The binder covers a stretch of β-strands and adjoining loops on a flavin reductase like domain-containing protein from unclassified Pelagibacteraceae. This surface offers hydrophobic side chains to pack against and exposed backbone for hydrogen bonds.

Target sequence: MKKKQTLTSVFSLFSTGITIVTNGTKKSEYFGCTINSFTSVSLNPAMFLFCLGNDNKHLKTFKLQSPLNINILSNSQKSLSNKFAGRLKDRWKNLDYDLSKNKVPYFKKSLGLIEAKVFQKILAGDHTILLCKIINYSNFNSKKPLIYYKSKYQTI

Starting minibinder, 63 residues: GIKYNFPPPDSPQAFQLLATLLAAARNSPKAKNHPVIRDILRQLKENFKDNPEAVREIEEALS

A model of the two together, with the target as the first chain:
């Protein structure tokens, strides 16, 4: 009944980086969502997972084998993180982004970029686990990470 | 099948992966019975072989 609040408060003690997952290969389809559930799975084969709530209307756009990017955020991107954590529409029109080789948008001021494809979608209660294979990656060096700790953004 | 090269068992990344999959298996019969989830958990058990509490939690989730 109310035990989710206790579990969530404990999980919030675990500091994480912040990412924005992006997909869509046509301008009319671009989507982004701030997540902190990015989780390393394997180096070989190169894989990660992330989770989206089942109430996310764009969950269906992450089809098996479809391309996506993980934008690992730098400490200069708190505002960008907030923009993609909310539900505001039309956030791509005046936004500074580029396209990676997989034609999916990414943000050049990020700490790093992972280009990937959806390998599996696994229904897990009120969330879906997206297990992904990494196709390419980039480290944009000389930047510090955006951190999430105790339900607040932090920098180091 | 896939042989996963997991993060080191004493790393925060490995514990985060384990916690995510255990929560999924405990709260979702579909996740618990999903062949990919079960295969990852089975291999994670070996990765965490020197952590008896982690092994016990994995075995309970797979039971």
């Amino acid at each position: 009944m109310k035990k989710k609040q206790t579990l969530t408060s404990v999980f919030s003690l675990f500091s994480t980086g912040i990412t924005i997952v992006t997909n869509g290969t046509k301008k009319s389809e671009y989507f982004g969502c701030t997540i902190n559930s990015f989780t390393s799975v394997s180096l070989n084969p190169a894989m990660f997972l992330f989770c989206l709530g089942n109430d996310n209307k764009h969950l269906k756009t992450f089809k098996l084998q479809s391309p996506l990017n993980i934008n690992i955020l730098s400490n200069s991107q708190k505002s960008l993180s907030n923009k993609f954590a909310g539900r505001l529409k039309d956030r791509w029109k005046n936004l500074d982004y580029d396209l990676s080789k997989n034609k999916v948008p990414y943000f050049k001021k990020s700490l790093g970029l992972i280009e990937a494809k959806v390998f599996q979608k696994i229904l897990a209660g009120d969330h879906t686990i997206l297990l992904c294979k990494i196709i390419n990656y980039s480290n944009f060096n000389s930047k510090k990470p955006l951190i999430y700790y105790k339900s607040k953004y932090q920098t180091i | 099948g896939i042989k996963y090269n997991f993060p080191p068992p004493d790393s925060p990344q490995a514990f985060q992966l384990l916690a995510t999959l255990l929560a999924a298996a405990r709260n979702s019969p579909k996740a618990k019975n999903h062949p990919v989830i079960r295969d990852i958990l089975r291999q994670l058990k070996e990765n965490f072989k020197d952590n008896p509490e982690a092994v016990r939690e994995i075995e309970e989730a797979l039971s």

The binder's N-terminal loop runs along target Ser42 to Pro45, its first helix lies on target Thr39 and Val41, and its second and third helices meet target Gln120 to Ala124. All structures and outcomes here come from computation, not from measurement.

## Candidate 1: K3L

K3L moves predicted binding sharply downward. Binder Lys3, in the N-terminal loop, only grazes target Asn44 and Pro45, and leucine does the same. The lost charge may matter, but the contacts do not explain the drop. The starting design stays.

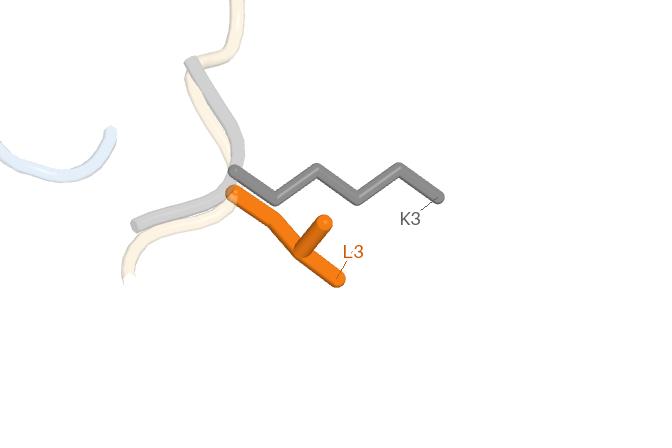
K3L, with the old side chain gray and the new one orange; target residues, blue in close-ups, are too distant to appear here. The close-ups each come from a single predicted structure, whose polar contacts are dashed; the description keeps to bonds found in a majority of the models.

## Candidate 2: F15K

F15K is a predicted improvement. Neither side chain at this helix 1 position keeps a contact with the target, so the interface offers no explanation. Lysine may simply suit solvent better than an aromatic ring does. This becomes the best design so far.

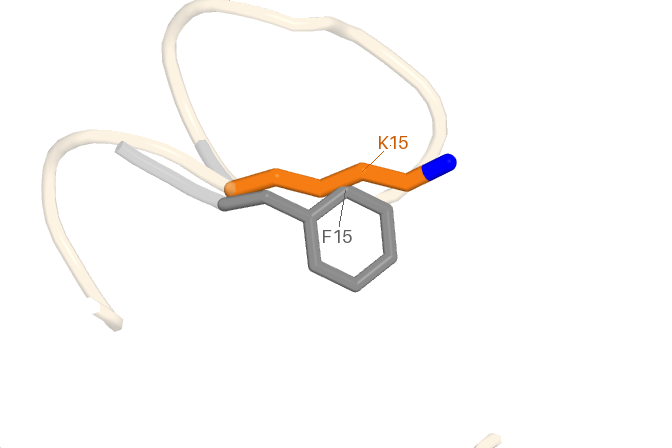
F15K, with no target residue near enough to draw.

## Candidate 3: I2M+Q13S

Swapping in I2M+Q13S is expected to leave a much weaker binder. Binder Ile2 rests on target Pro45 and Phe119, and binder Gln13, in helix 1, on target Ser40. With a more flexible methionine and a shorter serine, the binder cannot be placed reliably. Either substitution could be responsible, and neither is kept.

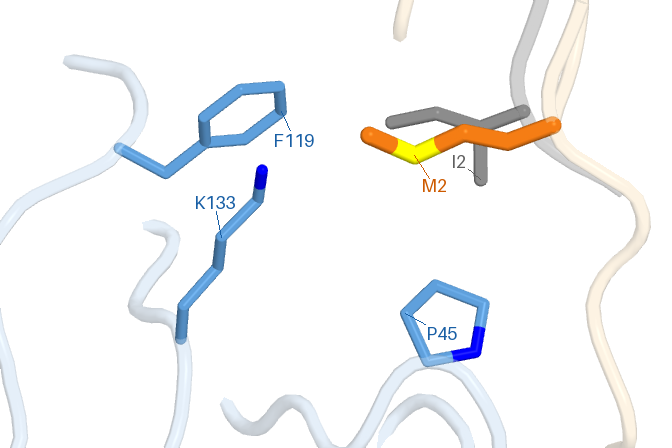
I2M with target Pro45, Phe119 and Lys133.

## Candidate 4: N5D+K30F

The short version for N5D+K30F is far worse predicted binding. Binder Asn5 ties the loop to target Ser42, Leu43 and Asn44 through backbone hydrogen bonds, while Lys30 in helix 2 lies against target Leu123. The candidate has no dependable pose and is dropped. A new charge beside those bonds or a bulky ring on helix 2 could each be the cause.

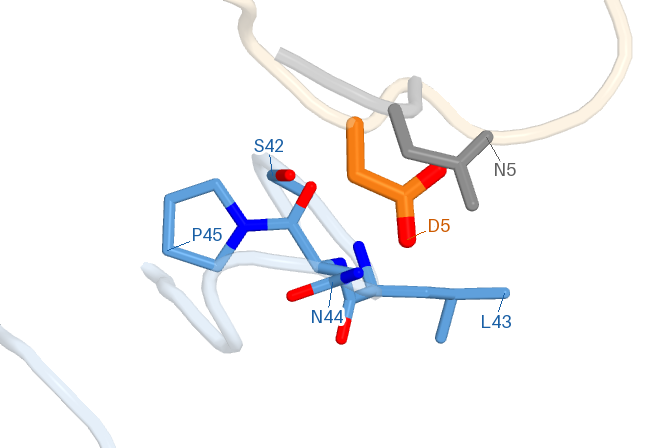
N5D laid onto the earlier design's pose, with target Ser42, Leu43, Asn44 and Pro45.

## Candidate 5: Q16K+K30E

Q16K+K30E gives a predicted affinity gain. In helix 1, binder Gln16 lies against target Phe14 and Thr39. Lys16 gives up the first contact, keeps the second and hydrogen-bonds to the backbone of target Asn36 and Phe38, whose carbonyls suit its amino group. Binder Glu30 touches target Leu123 as lysine did. The new bonds are a plausible reason, although neither substitution is tested alone. Both are carried forward with F15K.

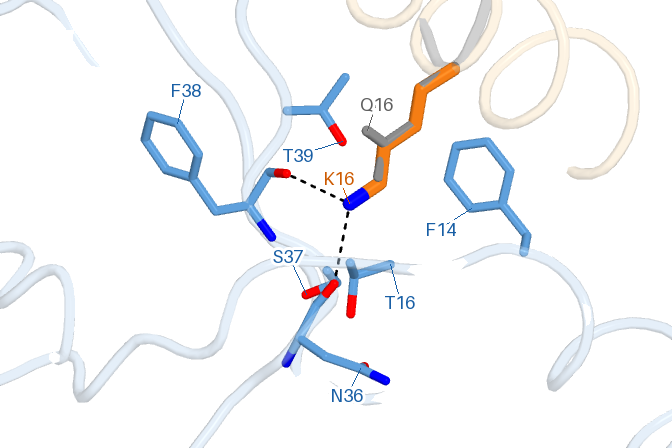
Q16K with target Phe14, Asn36, Phe38 and Thr39.

## Candidate 6: K3Y+L17I

With K3Y+L17I, predicted binding heads steeply downward. Binder Lys3 is peripheral, whereas Leu17 seats helix 1 on target Thr39 and Val41. Isoleucine branches closer to the backbone and may fit poorly, but no reliable pose emerges, and replacing Lys3 has already proved costly alone. Both are discarded.

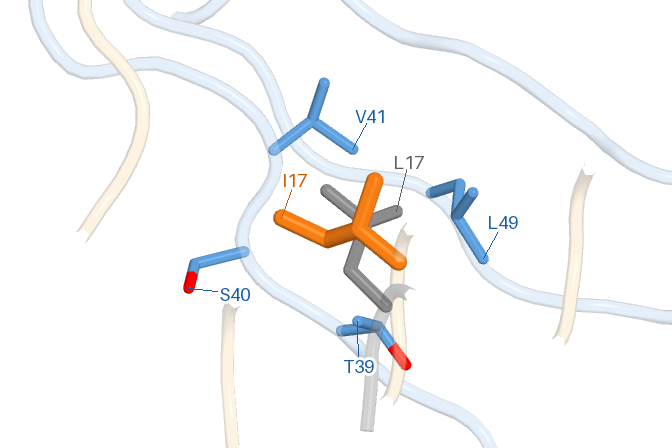
L17I with target Thr39, Ser40, Val41 and Leu49.

## Candidate 7: P29K

P29K is predicted to be a wash. Neither proline nor lysine at this helix 2 position engages the target steadily, which fits the lack of effect. The best design so far keeps Pro29.

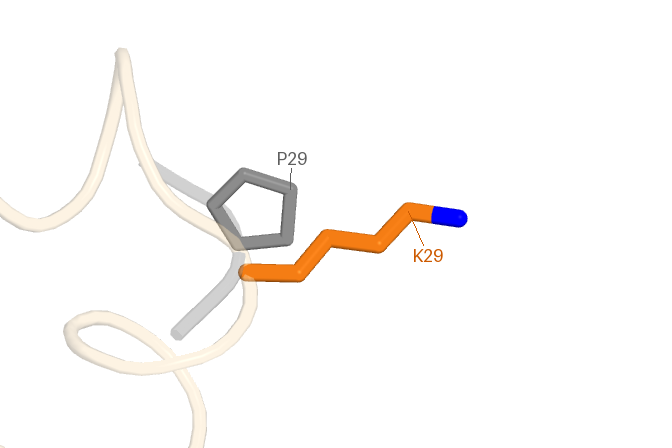
P29K, with no target residue within drawing range.

## Candidate 8: Y4W+I40T

Introducing Y4W+I40T is expected to weaken binding greatly. In the loop, binder Tyr4 covers target Val41, Ser42 and Met47, and the larger tryptophan trades Val41 for Pro45. In helix 3, Thr40 loses the light contact of Ile40 with target Leu131. Binder Gln13 also leaves target Ser40, and binder Ala31 leaves target Ala124, suggesting that the pair shifts how the binder sits. Neither is kept.

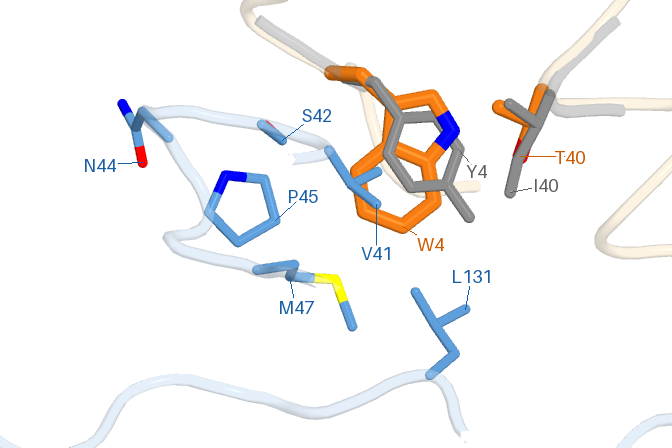
Y4W+I40T with target Val41, Ser42, Pro45, Met47 and Leu131.

## Candidate 9: I2V+L21S

In short, I2V+L21S is predicted to bind far worse. Valine shortens the side chain that meets target Pro45 and Phe119. Serine puts a small polar group on helix 1 where Leu21 brushes target Leu49 and Ile129. Both plausibly thin the hydrophobic packing, but the complex is too uncertain to tell, and the pair is dropped.

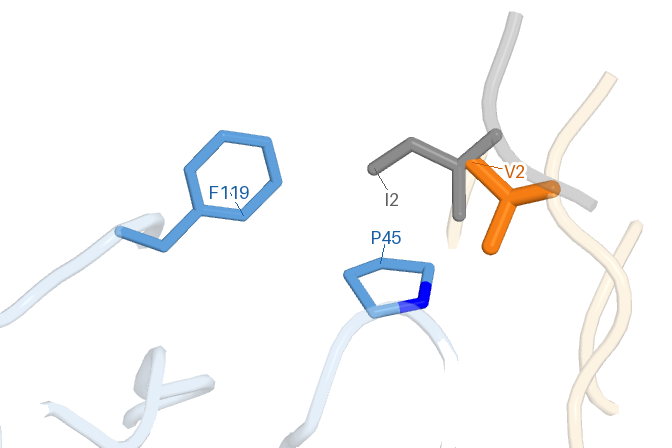
I2V with target Pro45 and Phe119.

## Candidate 10: L17T

L17T brings a large predicted affinity loss. Binder Leu17 lies on target Thr39 and Val41, and this substitution alone leaves the binder without a trustworthy placement. Threonine is shorter, more polar and less suited to a helix, so the site probably depends on leucine's shape and hydrophobic reach. Leu17 stays.

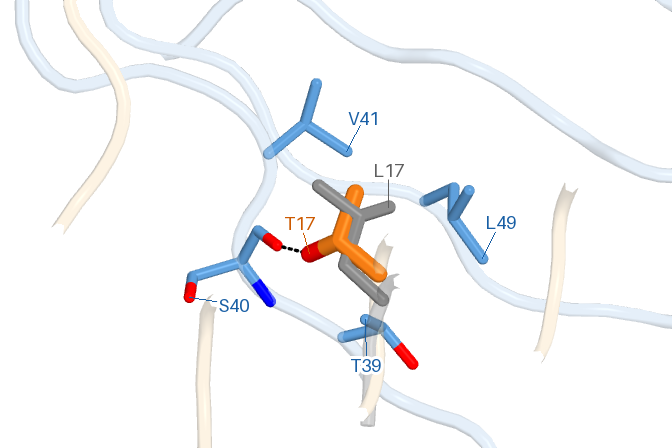
L17T with target Thr39, Ser40, Val41 and Leu49.

## Candidate 11: I2L+I40F

For I2L+I40F, the direction of computed binding is strongly downward. Binder Leu2 keeps target Pro45 but loses Phe119. Binder Phe40 presses on target Val41 and Leu131, where isoleucine only skimmed the latter. Binder Tyr4, Asn5 and Phe6 also gain packing on target Pro45, Leu43 and Val41, respectively. The lost contact or crowding by the ring may outweigh these additions. Neither substitution is kept.

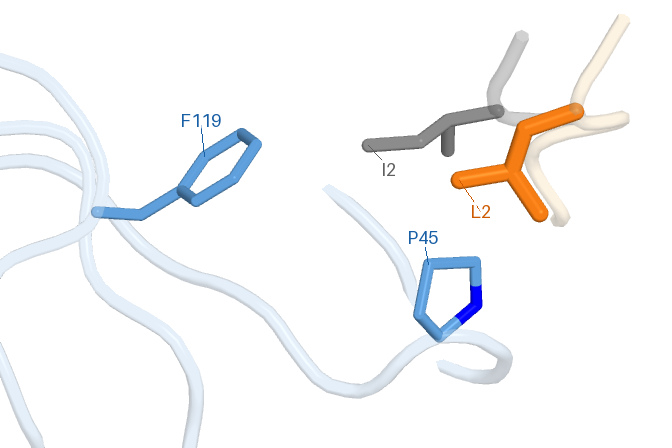
I2L with target Pro45 and Phe119.

## Candidate 12: I2V+A31V

I2V+A31V is modelled as a severe impairment. Binder Ala31, in helix 2, sits against target Ala124, where valine may lack room. However, I2V again shortens the side chain facing target Pro45 and Phe119, and the two effects cannot be separated. The pose is unresolved and the pair is set aside.

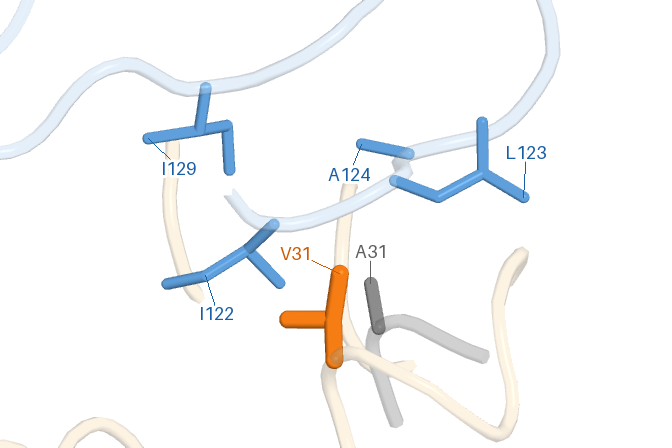
A31V with target Ile122, Leu123, Ala124 and Ile129.

## Candidate 13: L17M+H34F

Swapping in L17M+H34F is predicted to make a far weaker binder. Binder Leu17 contacts target Thr39 and Val41, and His34, in the loop after helix 2, contacts target Ile122. Both replacements are hydrophobic, yet no convincing complex forms, which suggests that shape or histidine's polarity matters. Neither is retained.

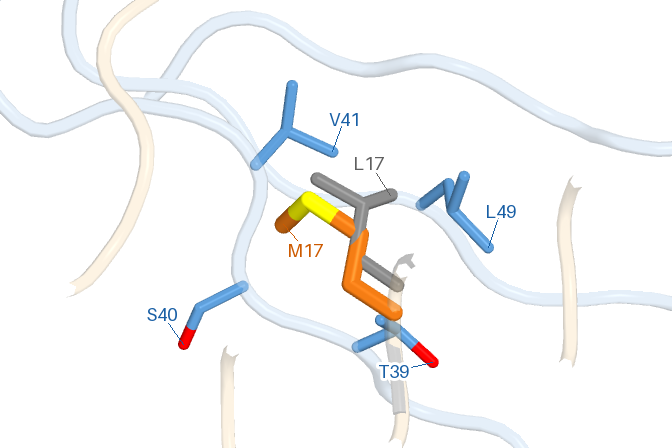
L17M laid onto the earlier design's pose, with target Thr39, Ser40, Val41 and Leu49.

## Candidate 14: K3H+A31L

Put briefly, K3H+A31L means much worse expected binding. Histidine replaces the lysine near target Asn44 and Pro45, and leucine adds bulk opposite target Ala124. The binder's placement becomes uncertain. Crowding would fit both substitutions of binder Ala31, but losing Lys3 could be enough. The pair is discarded.

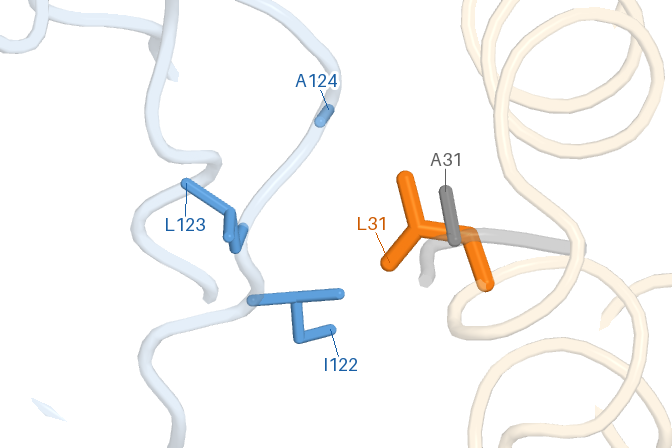
A31L with target Ile122, Leu123 and Ala124.

## Candidate 15: K16H+E30S

K16H+E30S yields a large loss of predicted affinity. Binder His16 touches target Phe14 and Thr39 and hydrogen-bonds to the latter, but lacks lysine's bonds to the backbone of target Asn36 and Phe38. Binder Ser30 exchanges packing on target Leu123 for a bond to its backbone, and binder Gln13 loses target Ser40. Lysine's reach appears valuable, though the two positions again change together. Lys16 and Glu30 stay.

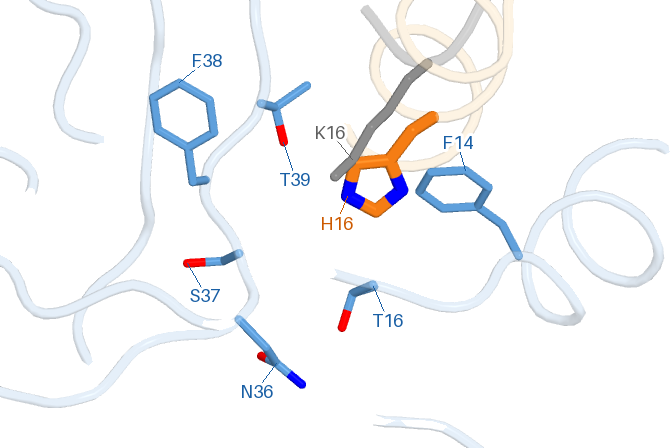
K16H with target Phe14, Asn36, Phe38 and Thr39.

## Candidate 16: F6W+L21M

F6W+L21M sends modelled binding far downward. Binder Phe6, in the loop, lightly touches target Val41, as binder Leu21 does target Leu49 and Ile129. Such slight contacts hardly explain why the candidate has no settled pose; the binder's own packing may be disturbed. Neither is kept.

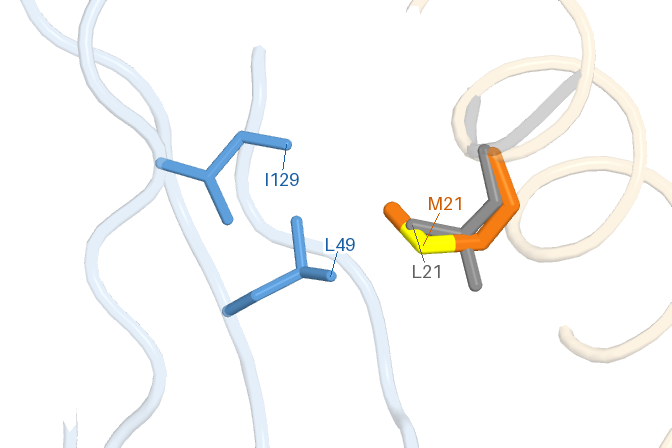
L21M laid onto the earlier design's pose, with target Leu49 and Ile129.

## Candidate 17: V36I+I40L

V36I+I40L is a computed improvement. In helix 3, binder Val36 meets target Gln120, and the larger isoleucine also reaches target Ile122. Binder position 40 shifts its faint contact from target Leu131 to Val41. Fuller hydrophobic packing or leucine's preference for helices could account for the gain. Both are carried forward.

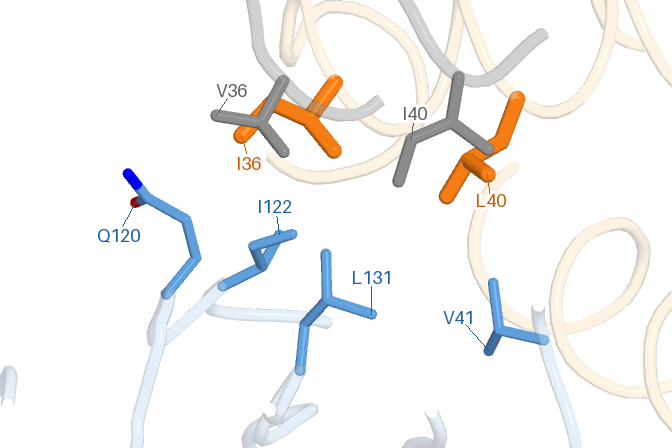
V36I+I40L with target Val41, Gln120, Ile122 and Leu131.

## The resulting design

The best design overall is candidate 17, which carries F15K+Q16K+K30E+V36I+I40L. It is predicted to bind far better than the start, with a confidently modelled interface.

Final sequence: GIKYNFPPPDSPQAKKLLATLLAAARNSPEAKNHPIIRDLLRQLKENFKDNPEAVREIEEALS

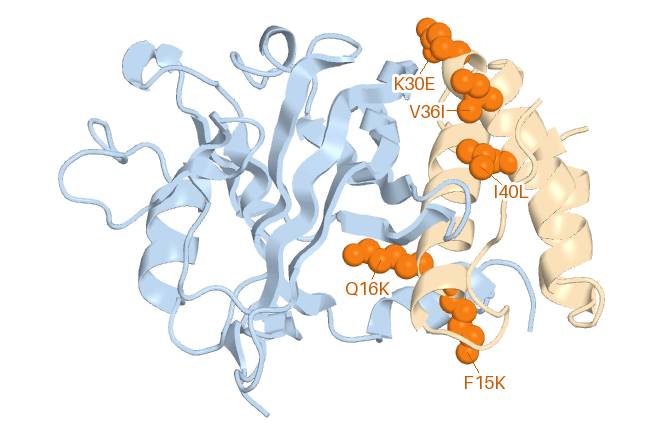
The whole final complex, with the target pale blue, the binder pale orange and side chains that differ from the start as orange spheres.

## What this target wants

In the binder's N-terminal loop, the predictions favor Ile2 against target Pro45 and Phe119, Tyr4 over target Val41, Ser42 and Met47, and backbone hydrogen bonds from Asn5 to target Ser42 and Leu43. On helix 1, they favor leucine at 17 against target Thr39 and Val41, a long donor such as lysine at 16 to reach the backbone of target Asn36 and Phe38, and lysine over phenylalanine at 15.

Across target Gln120 to Ala124, the favored binder presents Glu30, a small Ala31, His34, and aliphatic Ile36 and Ile37, with Leu40 nearby.

The clearest substitutions to avoid are L17T and K3L, each very costly alone in the predictions. Evidence from pairs, which is less certain, also argues against replacing binder Ile2 or Leu21, enlarging Ala31, or adding aromatic bulk along the interface, even where it creates new contacts.